The starting design was a 116-residue nanobody, modelled against an addiction module antitoxin from Pseudomonas.

Target: MVDTELGLIAGKVDLRHFELLLEGTSIRAPALIEALREHLVDGLTASEAWTKHGVNMSQFSRRLDVIRAEHRRAATLSEFYPKR

Starting binder: EVQLVESGGGLVQAGGSLRLFCAASGFAFADYNMAWLRQAPGKRREWVALINTRGRAHYADSVKDRFTISRDNAKNTVSLQMNSLKPEDTAIYFCARSDAGEYDLWGQGTQVTVSS

In silico complex, binder last:
Amino acid sequence: MVDTELGLIAGKVDLRHFELLLEGTSIRAPALIEALREHLVDGLTASEAWTKHGVNMSQFSRRLDVIRAEHRRAATLSEFYPKR
Amino acid sequence: EVQLVESGGGLVQAGGSLRLFCAASGFAFADYNMAWLRQAPGKRREWVALINTRGRAHYADSVKDRFTISRDNAKNTVSLQMNSLKPEDTAIYFCARSDAGEYDLWGQGTQVTVSS
């Protein structure tokens, strides 16, 4: 199994995938959302993304972990939804 | 050999323009995000711009609306058009390859000097 299929790889996340994961979290601050998106979807480094949007490093890091946890939850749930 | 080679640097007066080029070789260029960073004397290297594999560009606030990053996947090049240059833009400019949100390949840099 390739490690990239076990987690979210910065710069490789589909935009719609990111949006769906975000909907499963309580993250709502626009600057934080944009920083997370630019890191995961567009491939900026974590520090470039949080610096660009004026987001606290610790807050960015914690919310990135929240997104990763939602991804793992969704992956586990996926066994209950047949592939199309 | 896997490498990035920058060119196009030079001396220019404030308010002027300059275009930097970066030639990539030895890897599947179209599969990588590409970036420009710069380092002024005595300062940390700072990010300037990034263009992803889909062609979406991002800029540091200090250069937004003055600089334009672009890529040509057929020619394996990334370029940086720099307009309305200021003395504070004086730096060595580096081309970098980004993979998974990390820079893993760097060029040697090209000097840009903006005189007042």

All structures and binding effects here came from computer prediction, not laboratory measurement. Residues are numbered sequentially along each chain, without an antibody numbering scheme.

The binder sat across two helical stretches of the target and the loop between them. From CDR2, Asn52 and His58 hydrogen-bonded to target Asp42, while Arg54 formed a salt bridge with it and Leu50 rested on target Leu44. Asn33 in CDR1 bonded to the backbone of target Asp42, and framework Trp47 lay against target Leu44, Glu48 and Lys52. In CDR3, Tyr103 met target Thr45 and Glu48.

## Variant 1: R56T

Binder Arg56, in CDR2, only grazed target Asp42. After R56T, the binder was predicted to bind tighter and became the current lead. Thr56 made no lasting target contact, so the contacts did not explain the gain.

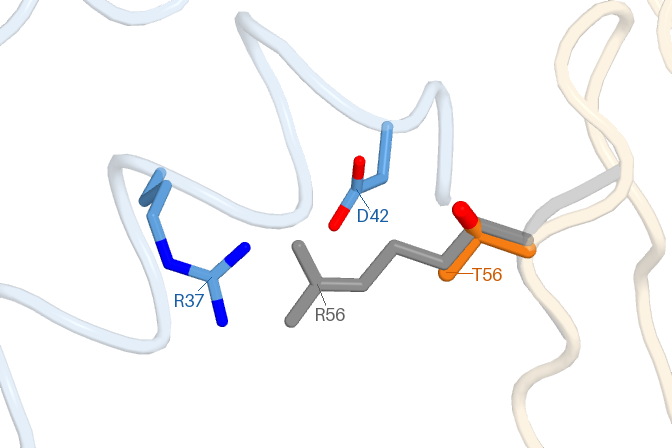
R56T near target Arg37 and Asp42, with the old side chain gray, the new one orange and target residues blue. Here and below, any dashes link polar atoms that lie close in one sampled model; the text goes by what most predictions agree on, which may be fewer bonds.

## Variant 2: A28T and L50F

Binder Ala28, in CDR1, had no stable contact, while Leu50 touched target Leu44. This variant was modelled to bind better, and both edits were carried forward.

Thr28 stayed off the target, but Phe50 spread across target Asp42, Gly43 and Leu44. Binder Asp99 gained a salt bridge to target Lys12, and Asn52 switched to the backbone of target Asp42 as Asn33 lost its bond there. The broader ring plausibly covered this patch better, though neither edit was tried alone.

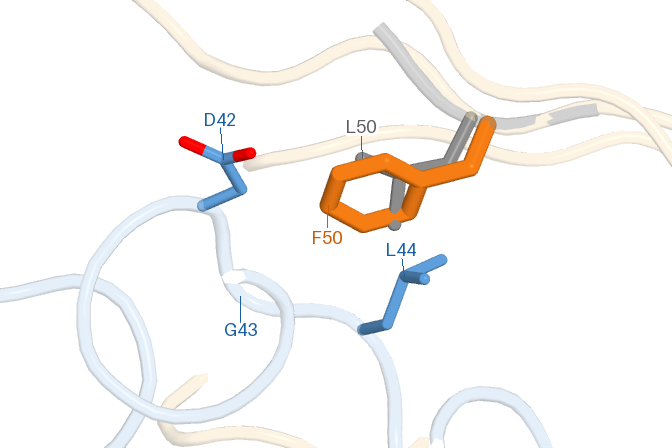
L50F beside target Asp42, Gly43 and Leu44.

## Variant 3: F50L and G101S

Binder Phe50 covered target Asp42 through Leu44, and Gly101 in CDR3 brushed target Ala10 and Gly43 through Ala46. The variant was one to drop, with weaker predicted binding. Leu50 reached only target Leu44, Ser101 grazed only Thr45, and the salt bridge to target Lys12 disappeared. Either edit could have been responsible.

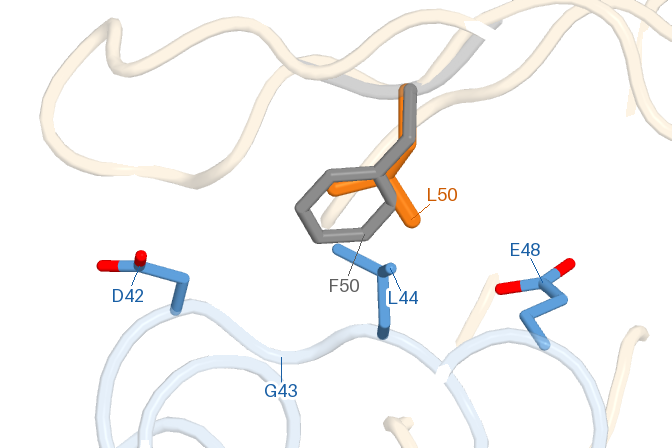
F50L with target Asp42, Gly43, Leu44 and Glu48.

## Variant 4: A100T and Y103K

In CDR3, Ala100 lightly touched target Ile9 and Ala10, while Tyr103 lay against target Thr45 and Glu48, hydrogen-bonding to the latter. Following A100T and Y103K, computed binding was greatly reduced. The binder could not be placed reliably, leaving no new contacts to read. Losing the tyrosine seemed the likelier cause, given its closer involvement.

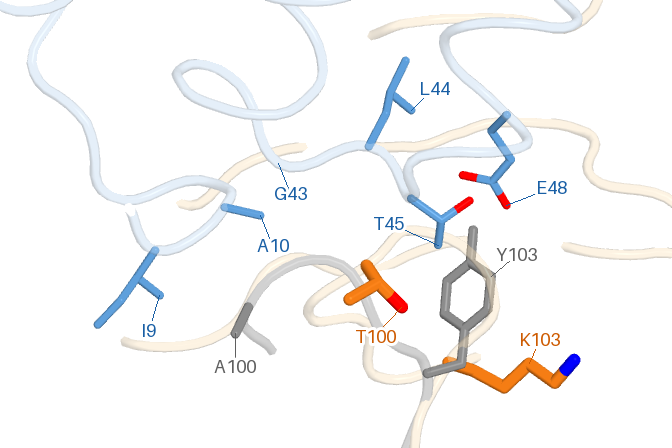
A100T and Y103K overlaid on the earlier pose, near target Ile9, Ala10, Thr45 and Glu48.

## Variant 5: F50L and Y59W

Binder Phe50 spanned target Asp42 through Leu44, and Tyr59, also in CDR2, skimmed target Lys52. In sum, F50L with Y59W was a predicted setback. Trp59 still only skimmed that lysine, and Leu50 touched just target Leu44, although binder Asn33 and Asn52 regained their original bonds. Both variants restoring leucine had now lost ground, suggesting that the ring's coverage mattered.

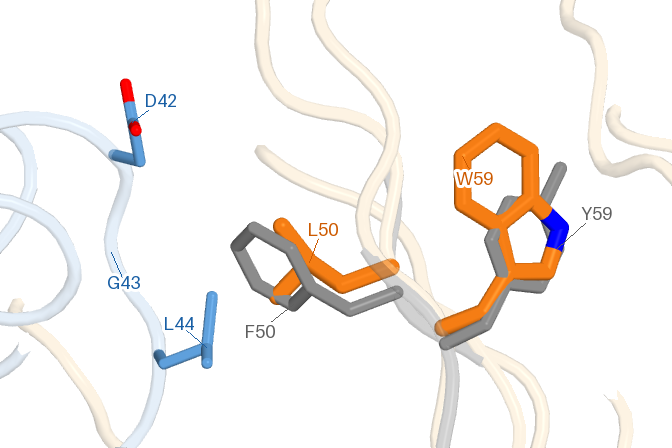
F50L and Y59W with target Asp42, Gly43 and Leu44.

## Variant 6: Y103K

This edit replaced only binder Tyr103, the partner of target Thr45 and Glu48. After Y103K, the binder was expected to bind far more loosely. No dependable pose emerged, so this edit did heavy damage even without A100T. A positive charge might seem a good match for glutamate, but flexible lysine apparently could not replace a flat ring bearing a hydroxyl.

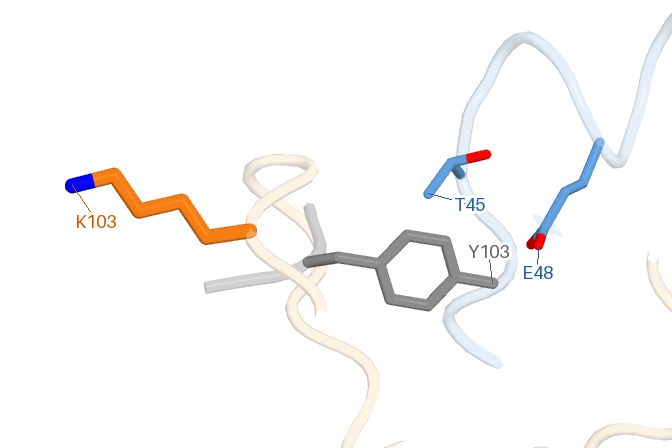
Y103K beside target Thr45 and Glu48.

## Variant 7: G101S and Y103D

Binder Gly101 lay lightly along the target loop around Leu44, and Tyr103 bonded to target Glu48. Here the prediction was much worse binding, with no trustworthy pose. Aspartate would remove the ring and bring a negative charge near the glutamate, a plausible penalty, though G101S may have contributed.

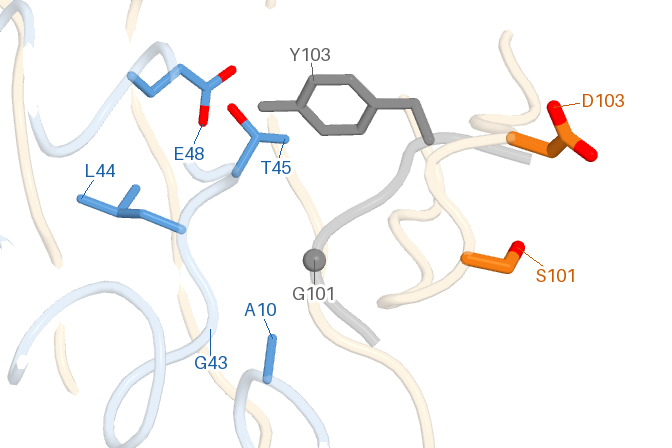
G101S and Y103D overlaid on the earlier pose, near target Ala10, Gly43, Leu44, Thr45 and Glu48.

## Variant 8: N33V and Y103N

In the current lead, Asn33 only brushed target Asp42 and Gly43, while Tyr103 pressed on target Thr45 and Glu48. The variant was dropped, with far weaker modelled binding. Its placement was uncertain. Asparagine can hydrogen-bond but was probably too short to stand in for tyrosine, and the effect of N33V could not be separated.

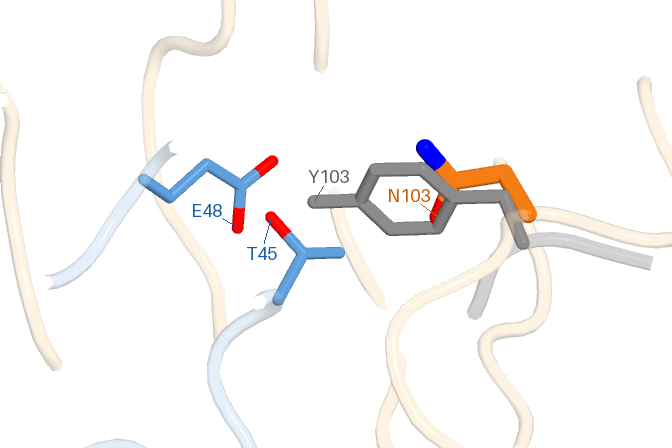
Y103N overlaid on the earlier pose, beside target Thr45 and Glu48.

## Variant 9: F50Y and H58K

Binder Phe50 covered target Asp42 through Leu44. Binder His58 nestled against target Glu38, Asp42 and Leu44, with hydrogen bonds to Asp42 and Lys52. Following F50Y and H58K, predicted binding fell sharply, and no reliable pose remained. Lysine may have broken the histidine's network and repelled target Lys52, or the added hydroxyl on Tyr50 may have crowded the loop.

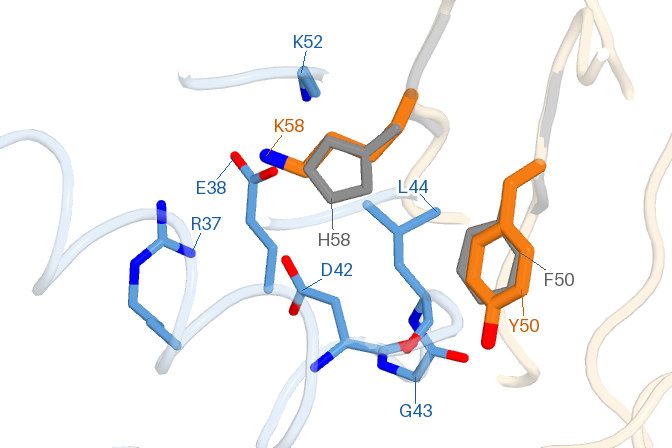
F50Y and H58K overlaid on the earlier pose, near target Glu38, Asp42, Gly43, Leu44 and Lys52.

## Variant 10: S98Y and Y103R

Binder Ser98, in CDR3, scarcely reached target Gly43, while Tyr103 engaged target Thr45 and Glu48. The computed verdict on S98Y with Y103R was a setback, though milder than the earlier replacements of Tyr103.

Arg103 formed a salt bridge with target Glu48, and Tyr98 took over the old tyrosine's packing and hydrogen bond. The bridge to target Lys12 was lost. A tyrosine supplied from another position may have partly rescued the site.

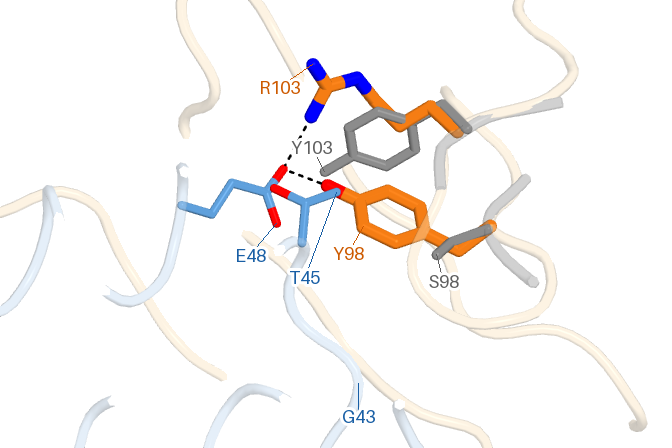
S98Y and Y103R with target Gly43, Thr45 and Glu48.

## Variant 11: S98G and E102K

In CDR3, Ser98 and Glu102 made glancing contact with target Gly43 and Thr45, respectively. After S98G and E102K, the binder was predicted to bind tighter, making it the current lead.

Gly98 had no persistent contact and Lys102 still only grazed target Thr45, so the contacts offered no explanation. Reversing a negative charge near an acidic patch may have helped, as might a more pliable loop, but neither edit was isolated.

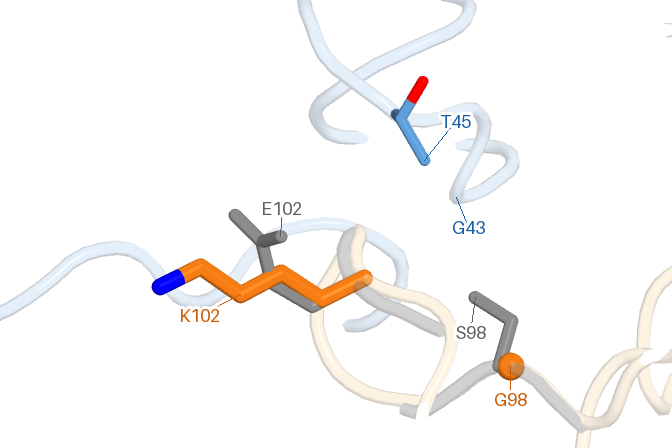
S98G and E102K near target Gly43 and Thr45.

## Variant 12: Y59N and D99A

Binder Tyr59 skimmed target Lys52, and Asp99 held the salt bridge to target Lys12. This variant was modelled to bind worse than the current lead. Asn59 kept its faint contact, while Ala99 had no steady partner. The missing charge pair was the likelier cause, although Y59N could also have mattered.

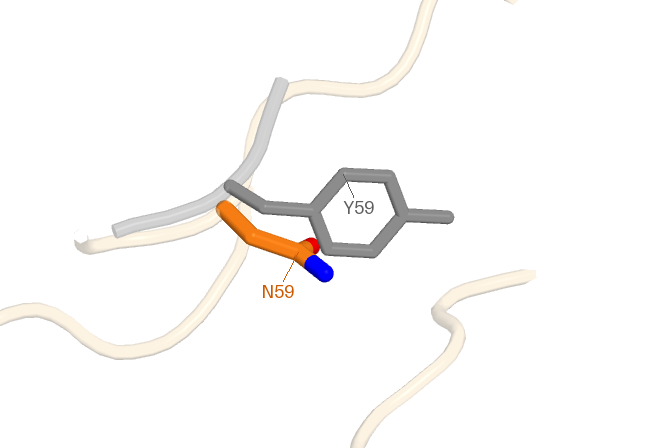
Y59N, with no target residue near enough to draw.

## Variant 13: D99E and G101N

Binder Asp99 paired with target Lys12, and Gly101 brushed target Ala10, His39 and Gly43 through Ala46. The variant was set aside, with weaker expected binding. Asn101 leaned on target Thr45 and bonded to the backbone of Ala46, but Glu99 lost the salt bridge despite keeping its charge. Either glutamate's extra length or the bulk at position 101 could have spoiled the geometry.

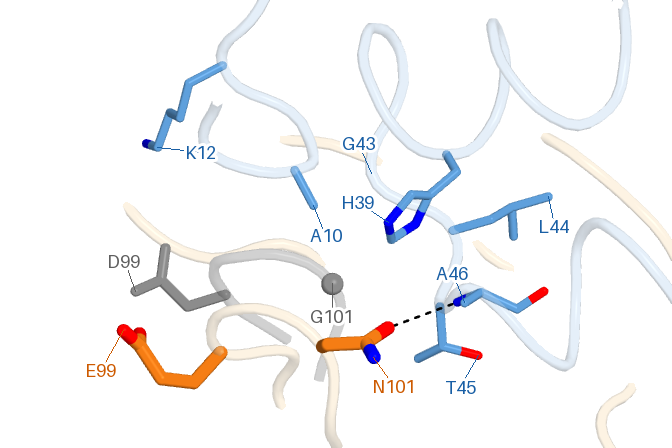
D99E and G101N with target residues including Lys12, Thr45 and Ala46.

## Variant 14: G101S

Binder Gly101, lying lightly against target Ala10, His39 and Gly43 through Ala46, was now edited alone. Following G101S, computed binding was reduced. Ser101 grazed only target Thr45, and although binder Ala100 settled onto target Ala10, Asp99 lost its bridge to target Lys12. That bridge vanished in every readable pose with Gly101 replaced, suggesting that even a small side chain shifted CDR3.

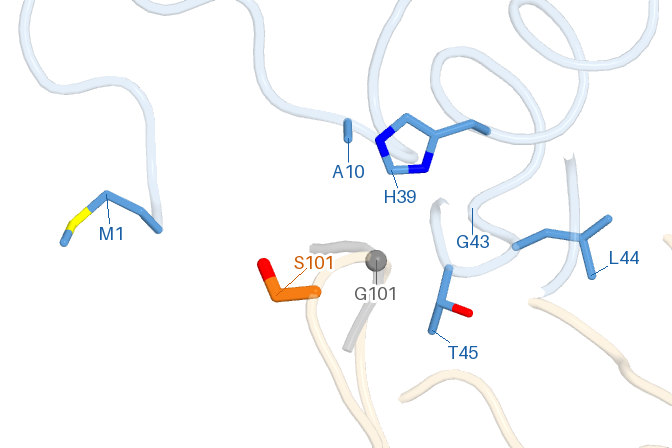
G101S with target residues including Ala10, His39, Gly43, Leu44 and Thr45.

## Variant 15: F50V and Y103W

Binder Phe50 lay over target Asp42 through Leu44, and Tyr103 over target Thr45 and Glu48. Together, F50V and Y103W amounted to a large predicted setback. No convincing pose was found. Valine probably covered too little, and tryptophan may have fitted poorly, but their effects could not be untangled.

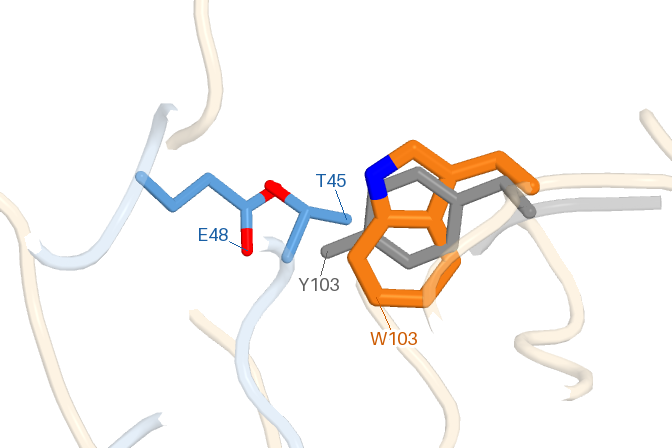
Y103W overlaid on the earlier pose, beside target Thr45 and Glu48.

## Variant 16: Y103F

This edit removed just the hydroxyl from binder Tyr103, which hydrogen-bonded to target Glu48. After Y103F, the binder was expected to bind far more loosely, and its position became uncertain. The ring alone was apparently not enough, pointing to the hydrogen bond as an anchor.

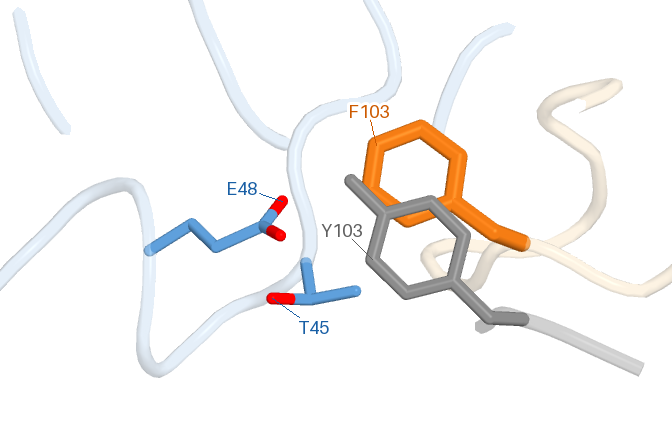
Y103F beside target Thr45 and Glu48.

## What the predictions favored

The best design was variant 11, carrying A28T, L50F, R56T, S98G and E102K. It was predicted to bind far better than the start, with moderate confidence in its interface.

Final binder: EVQLVESGGGLVQAGGSLRLFCAASGFTFADYNMAWLRQAPGKRREWVAFINTRGTAHYADSVKDRFTISRDNAKNTVSLQMNSLKPEDTAIYFCARGDAGKYDLWGQGTQVTVSS

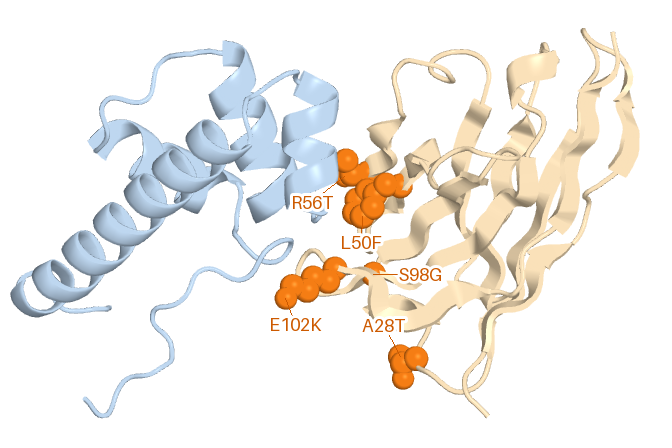
The final complex, with the target pale blue, the binder pale orange and side chains that differ from the start as orange spheres.

Most clearly, the predictions favored tyrosine at binder position 103, resting on target Thr45 and hydrogen-bonding to Glu48. They also favored glycine at 101 and, on evidence from paired edits, phenylalanine at 50 over target Asp42 through Leu44 and aspartate at 99 facing target Lys12. Polar Asn52, Arg54 and His58 surrounded target Asp42, and aromatic Trp47 added packing, though none of these was tested alone.

Threonine at binder position 56 and the Gly98 and Lys102 pair were favored without adding contacts. The changes to avoid were replacing Tyr103, even with another aromatic or a positive charge, adding a side chain at 101, and probably shrinking Phe50 or disturbing His58 and Asp99.